# Refining a minibinder against a PD(D/E)XK endonuclease domain

The target is a PD(D/E)XK endonuclease domain-containing protein from Acidobacteriota.

Target sequence: MTNEGRDIKNHKKRGEWAELQFMARAAEHGLNVARPWGDSQRYDVGIEYKGRLLRVQVKCTIHKHPDGLAYVSTTRGHNGCGHYTRAQIDFLAVYIAPEDIWYIFPSSVSTTLQWSVYLRPHWKGHKYERYREAWHLLRGKKRRARDASAP

Starting minibinder: MKKKKILVGGFPDLEVYLLDDDPDNKPTSRLIIIPVIKKSPSTSELAKLIEEAFDKAEKKLKS

Folding the sequences together gives this model.
Amino acid sequence: MTNEGRDIKNHKKRGEWAELQFMARAAEHGLNVARPWGDSQRYDVGIEYKGRLLRVQVKCTIHKHPDGLAYVSTTRGHNGCGHYTRAQIDFLAVYIAPEDIWYIFPSSVSTTLQWSVYLRPHWKGHKYERYREAWHLLRGKKRRARDASAP
Amino acid sequence: MKKKKILVGGFPDLEVYLLDDDPDNKPTSRLIIIPVIKKSPSTSELAKLIEEAFDKAEKKLKS
């Protein structure tokens, strides 16, 4: 899998690339993908699965925290004002472009985030590790396919 | 929020969902399902499918 969007320096073009990457990866996971039609939408991508429609906001970051281990992404909605609400989105997806890693936050979690979120993709003890590559949440599952029967 | 599936122009491979907060003729949100057949589409292929889907929808709604 290539991360062609990782090399794009223009923030706007990188965001558009991340949206396409999200849709391609969602399709790989068996989800139907959709685009909002019109200019006034507060979310970037739609996901359809077994008749359920989900609104997803996509964020992309290349910004390492000065500690060299964390990445920092904004979590703000439209125009940088207010938090995402359940009335606005169902999920917040954050792409760490240099690492080709997604974090998938349900709105119950994303509404508790501050202006930014710190992500540590290489630390198993990370606060948000459970949302790392959590594509199963888009299918309505609470647990990964690897269940308690795995060693 | 109410979700309705509405076919646009009778396209067999184009489906539009309305996320209906206003039931009048001005829906607040429209979602076009992108007809992804390939299991692992490239982002370039996907961009093309999206453009084609939007173009088809716009032509039908303007006619």

All structures and binding outcomes here are computer predictions, not measurements.

## 1. What happens to binding with Thr28→Glu and Phe54→Asp?

Predicted binding gets much weaker, and no reliable bound structure emerges. The binder's Thr28, in a loop, only grazes the target's Ser40 and Gln41, while Phe54, in the binder's helix, rests against target Arg35 and Trp37. Trading that ring for a short, charged group is the likelier cause, though the changes are not tested separately.

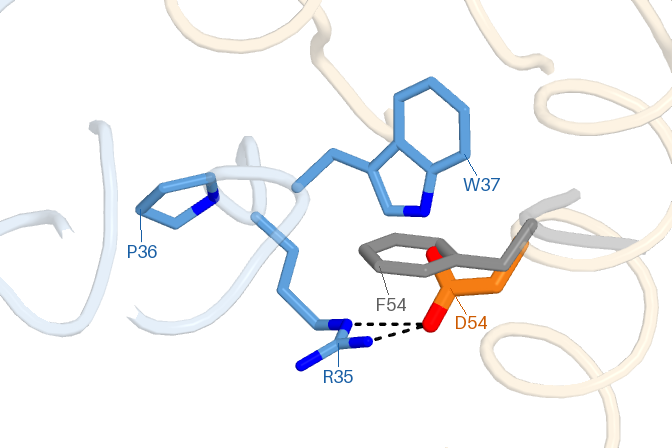
Phe54→Asp near target Arg35, Pro36 and Trp37, with the old side chain gray, the new one orange and target residues blue. Here and below, any dashes link polar atoms that lie close in one sampled model; only those that persist from model to model count as bonds in the text.

## 2. Do Pro41→Val and Ile50→Gly make binding tighter, looser or the same?

Far looser, by prediction, with no dependable placement on the target. The binder's loop residue Pro41 touches target Ala24 and Ala27, and its helical Ile50 meets Met23 and Arg35. Valine frees a backbone that proline holds rigid, while glycine removes a hydrophobic side chain and tends to destabilize helices. Either could be responsible.

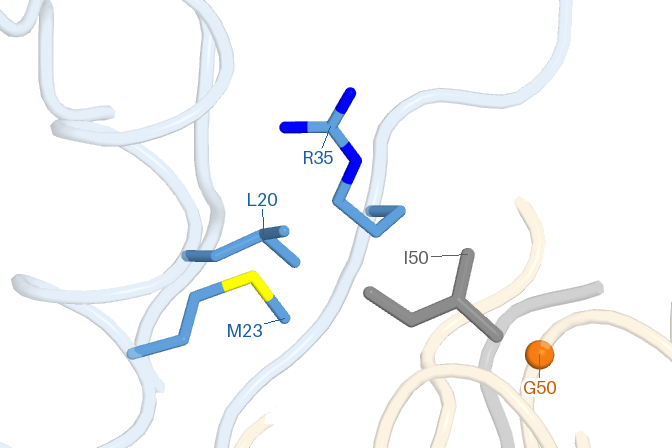
Ile50→Gly, overlaid on the earlier pose, with target Leu20, Met23 and Arg35.

## 3. Could Phe54→Tyr boost affinity for the target?

No, it is predicted to reduce binding. The binder's tyrosine keeps the packing against target Arg35 and Trp37 and adds a hydrogen bond to the backbone of Pro36. Elsewhere, binder Lys3 exchanges its packing on target Leu53 for a salt bridge with Asp90. These contacts do not explain the decline.

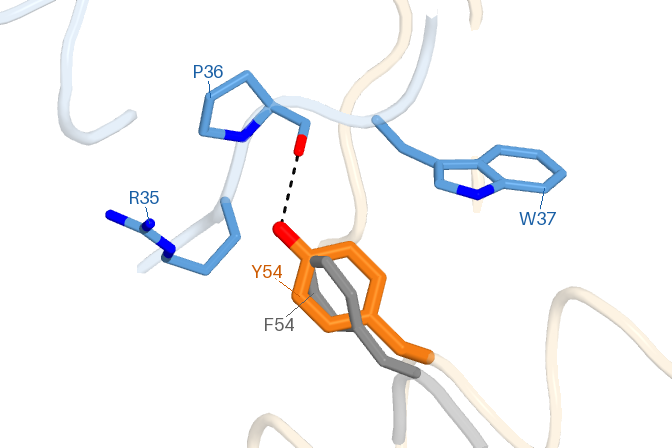
Phe54→Tyr beside target Arg35, Pro36 and Trp37.

## 4. Would Arg30→Pro and Thr43→Trp disrupt binding?

Yes, severely: the model no longer finds a convincing complex. Arg30, in the binder's third strand, lies against target Trp37 and shares a backbone hydrogen bond with it. Proline, which lacks an amide hydrogen, may spoil that pairing. Tryptophan may also be too bulky where the binder's helical Thr43 meets target Leu20 and Gln21.

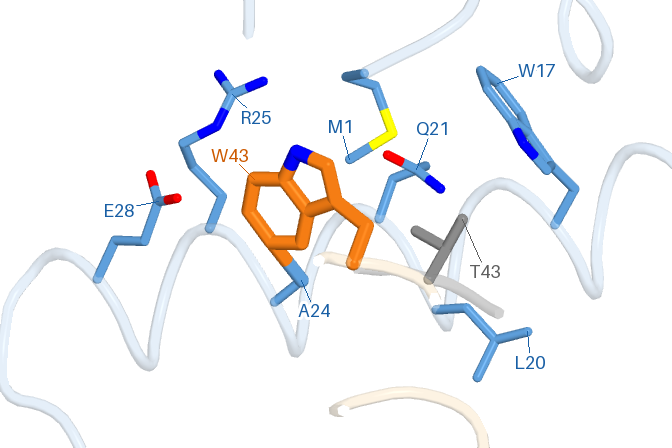
Thr43→Trp among target residues including Trp17, Leu20, Gln21 and Ala24.

## 5. What does Thr43→Met mean for target engagement?

Engagement is predicted to weaken. The binder's threonine sits against target Leu20 and Gln21, whereas methionine lies farther along that helix, on Ala24, Arg25 and Glu28. The binder shifts, and its Ser29 loses a hydrogen bond to target Tyr43. The longer side chain may not fit the original space.

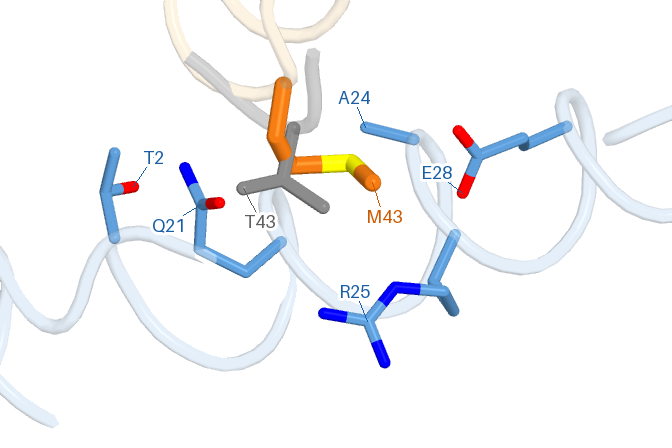
Thr43→Met, with the old binder overlaid on the new pose, near target Gln21, Ala24, Arg25 and Glu28.

## 6. How does a binder with Tyr17→Leu and Ser29→Gln compare with the best design so far?

It is predicted to bind about equally well. In the binder's second strand, leucine gives up Tyr17's contact with target Leu53. In a binder loop, glutamine keeps Ser29's hydrogen bonds to target Gln41 and Tyr43 and adds packing on Gln41. The effects may be small or may cancel, and neither change is kept.

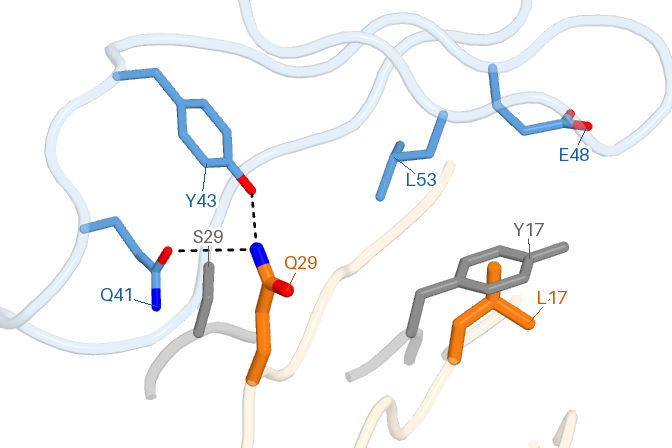
Ser29→Gln and Tyr17→Leu with target Gln41, Tyr43, Glu48 and Leu53.

## 7. What happens to binding if we go with Ala47→Gly?

Modelled binding gets weaker. Ala47, in the binder's helix, presses its methyl group against target Leu20, while glycine merely brushes Leu20 and Ala24. Even one methyl group seems to matter here, through packing, helix stability or both.

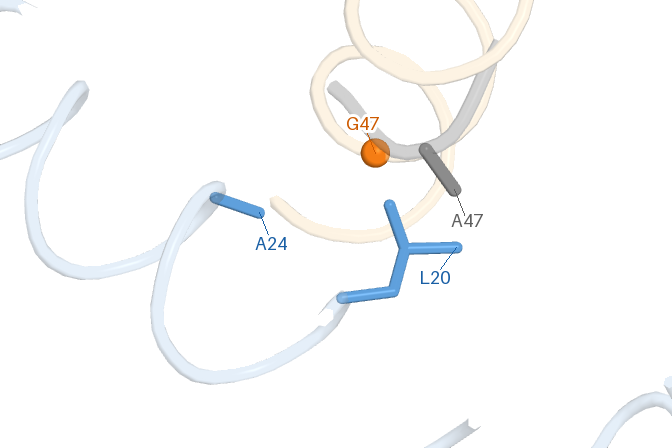
Ala47→Gly, with the old binder overlaid on the new pose, beside target Leu20 and Ala24.

## 8. Is binding tighter, looser or the same with Leu19→Asn and Phe54→Tyr?

Looser, the prediction says. Leu19, in the binder's second strand, lies on target Leu53 and Arg55, but the polar asparagine hardly reaches Arg55. Binder Tyr54 keeps the ring's packing and forms hydrogen bonds to target Arg35 and the Pro36 backbone, and the pose moves. Since tyrosine alone is already unfavorable, asparagine's share is unclear.

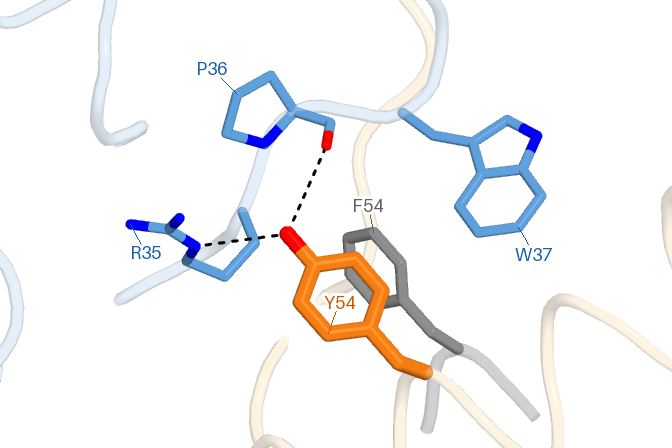
Phe54→Tyr with target Arg35, Pro36 and Trp37.

## 9. Could Ala57→Gly strengthen binding?

No, predicted binding falls sharply, leaving no trustworthy pose. The binder's Ala57 is one of several helix residues nestled against target Trp37. Glycine probably both opens a gap beside that ring and loosens the helix that supports it.

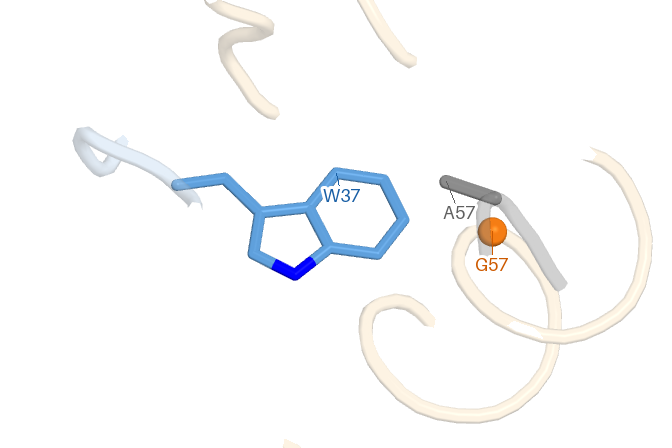
Ala57→Gly next to target Trp37.

## 10. Would Leu31→Asp and Thr43→Tyr disrupt binding?

Yes, the predicted loss is large, and the binder has no reliable position. Leu31, in its third strand, sits against target Ala34, Pro36 and Tyr43, a largely nonpolar patch that should suit aspartate poorly. Tyrosine at binder position 43 may crowd target Leu20 and Gln21. The two effects cannot be separated.

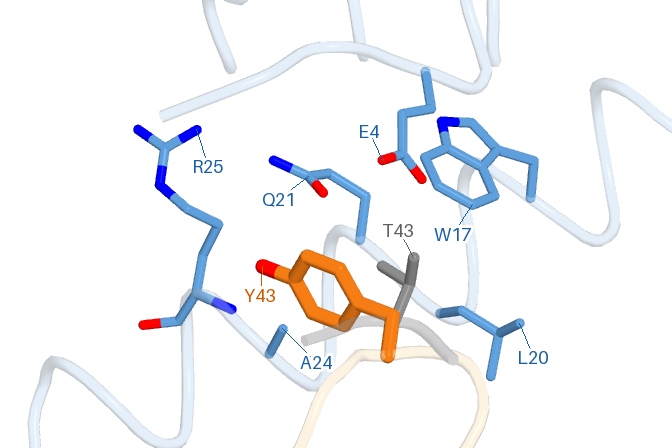
Thr43→Tyr, overlaid on the earlier pose, near target Trp17, Leu20, Gln21 and Ala24.

## 11. What follows from Leu46→Val for target engagement?

Weaker engagement is expected. Leu46, in the binder's helix, covers target Leu20, Met23 and Ala24. Valine touches Ala24 and Glu28 instead, as the binder moves. Being shorter and less suited to a helix, it probably fills this hydrophobic spot less well.

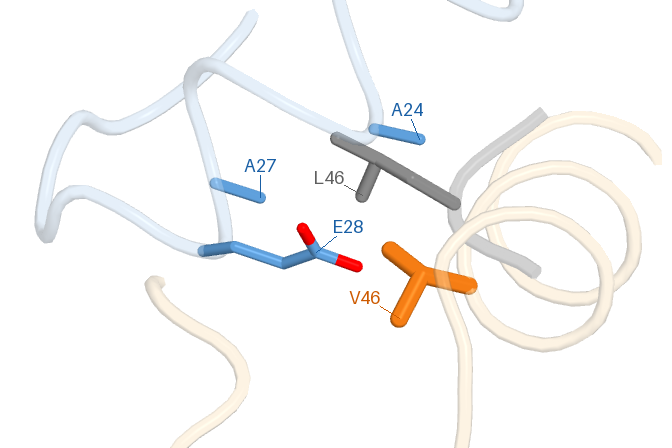
Leu46→Val, with the old binder overlaid on the new pose, near target Ala24, Ala27 and Glu28.

## 12. How does a binder with Leu31→Trp and Ile33→Val compare with the best design so far?

It is predicted to outperform it, and both changes are carried forward. Where the binder's Leu31 meets target Ala34, Pro36 and Tyr43, tryptophan leaves Tyr43 in a shifted pose, keeps the other two and reaches Arg35, Val45, Gly46, Leu53 and Arg55. Binder position 33, on the same strand, only skims the target before and after. The broad ring plausibly drives the gain, though it is not tested alone.

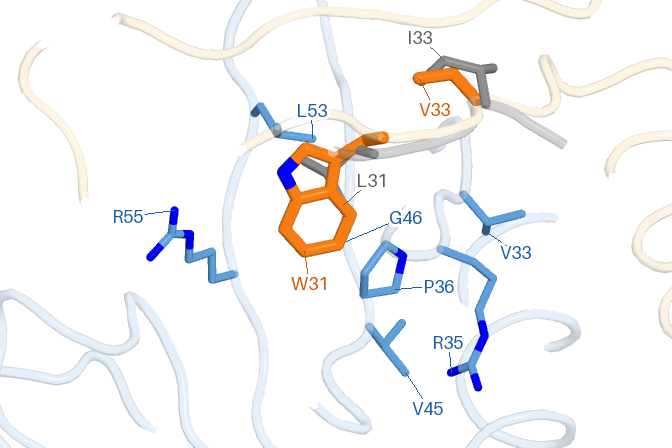
Leu31→Trp and Ile33→Val with target Val33, Arg35, Pro36, Val45, Gly46, Leu53 and Arg55.

## 13. What happens to binding with Pro35→Lys?

Predicted binding improves, and the change is kept. In the binder's third strand, proline scarcely meets target Asn32, whereas lysine lies against it. The pose adjusts, bringing binder Ile32 onto target Trp37 and binder Val33 onto target Ala34, although binder Val36 loses a backbone hydrogen bond to Asn32. Proline fits strands poorly, so its removal may matter as much as the lysine.

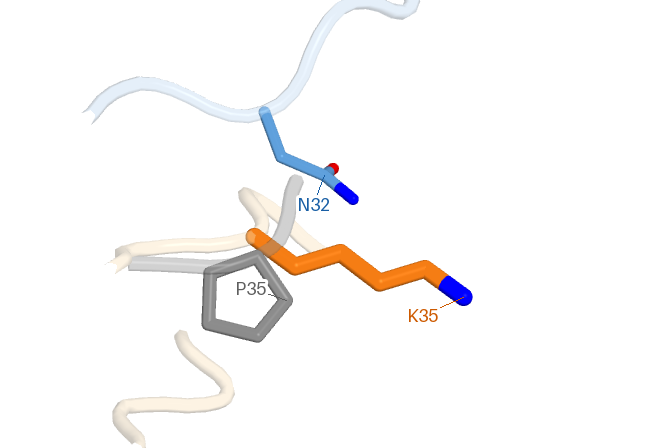
Pro35→Lys beside target Asn32.

## 14. Does Ile34→Val make binding tighter, looser or the same?

About the same, by prediction, so isoleucine stays. Either residue in the binder's third strand makes a backbone hydrogen bond with target Val33. Both are branched side chains that favor strands, which probably explains the tolerance.

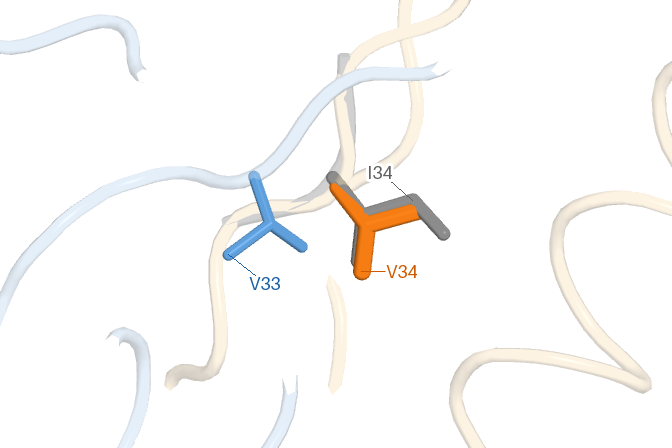
Ile34→Val beside target Val33.

## 15. Could Asp21→Glu and Leu61→Met boost affinity?

Yes, binding is predicted to strengthen, and both changes are kept. In a binder loop, Glu21 retains aspartate's contact with target Leu53 and, being one carbon longer, forms a salt bridge with Arg55. Met61, in the binder's helix, rests on target Trp37 as leucine does. The salt bridge is the more visible explanation, but methionine may contribute.

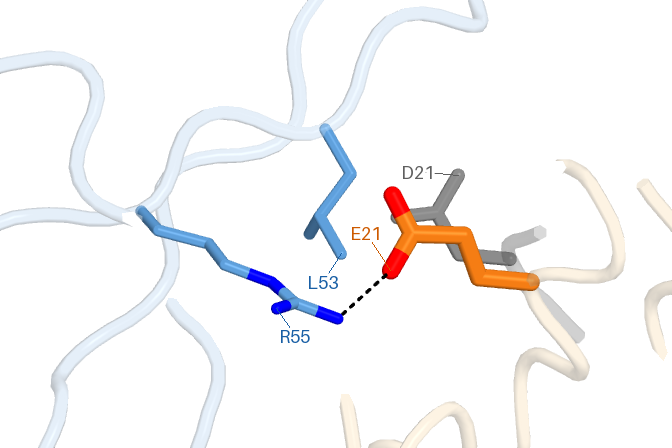
Asp21→Glu with target Leu53 and Arg55.

## 16. Would Asp24→Asn and Ile34→Val disrupt binding?

No, predicted binding looks undisturbed, and neither change is adopted. Binder loop position 24 makes no lasting target contact with either residue, and Val34 preserves the backbone bond to target Val33. Elsewhere, binder Glu58 gains a salt bridge with target Arg35 and binder Ile50 slips off Met23, with no clear net effect.

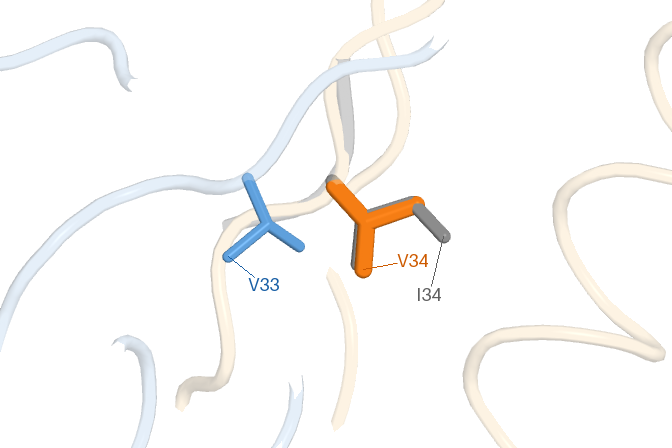
Ile34→Val next to target Val33.

## Which design comes out best?

The design from trial 15 does, carrying Asp21→Glu, Leu31→Trp, Ile33→Val, Pro35→Lys and Leu61→Met. It is predicted to bind far better than the starting design, with a confidently modelled interface.

Final sequence: MKKKKILVGGFPDLEVYLLDEDPDNKPTSRWIVIKVIKKSPSTSELAKLIEEAFDKAEKKMKS

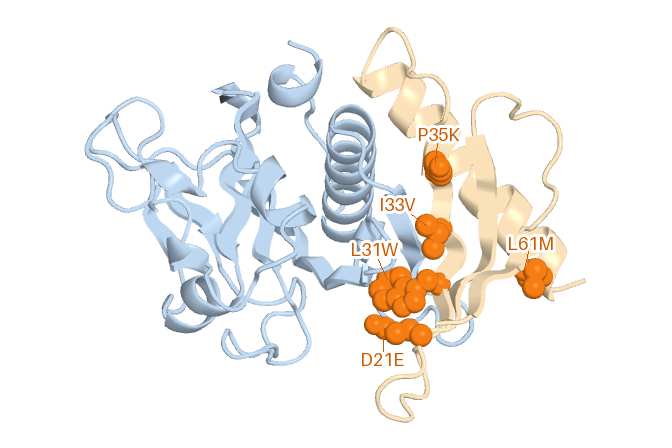
The whole final complex, with the target pale blue, the binder pale orange and side chains that differ from the start as orange spheres.

## What does this target want from a binder?

The predictions favor a binder strand that pairs with the target's backbone, joining binder Arg30, Ile32 and Ile34 to target Trp37, Arg35 and Val33. Along it, they favor a large aromatic at position 31, reaching toward target Val45 and Leu53, and lysine over proline at 35. Position 34 accepts isoleucine or valine. Nearby, glutamate at binder position 21 can pair with target Arg55.

They also favor a closely fitted, mostly hydrophobic binder helix. Leu46, Ala47 and Ile50 cover target Leu20, Met23 and Ala24, while the compact Thr43 forms hydrogen bonds with target Glu28. Binder Phe54 lies against target Arg35, where it does better than tyrosine, and Met61 against target Trp37. Alanine is worth keeping at binder position 57.

The predictions argue against glycine in the binder's helix, a shorter side chain at 46 and bulk at 43. Aspartate at 31 or 54 and proline at 30 also look risky, though each appears only alongside another change. Extra hydrogen bonds alone do not guarantee better predicted binding.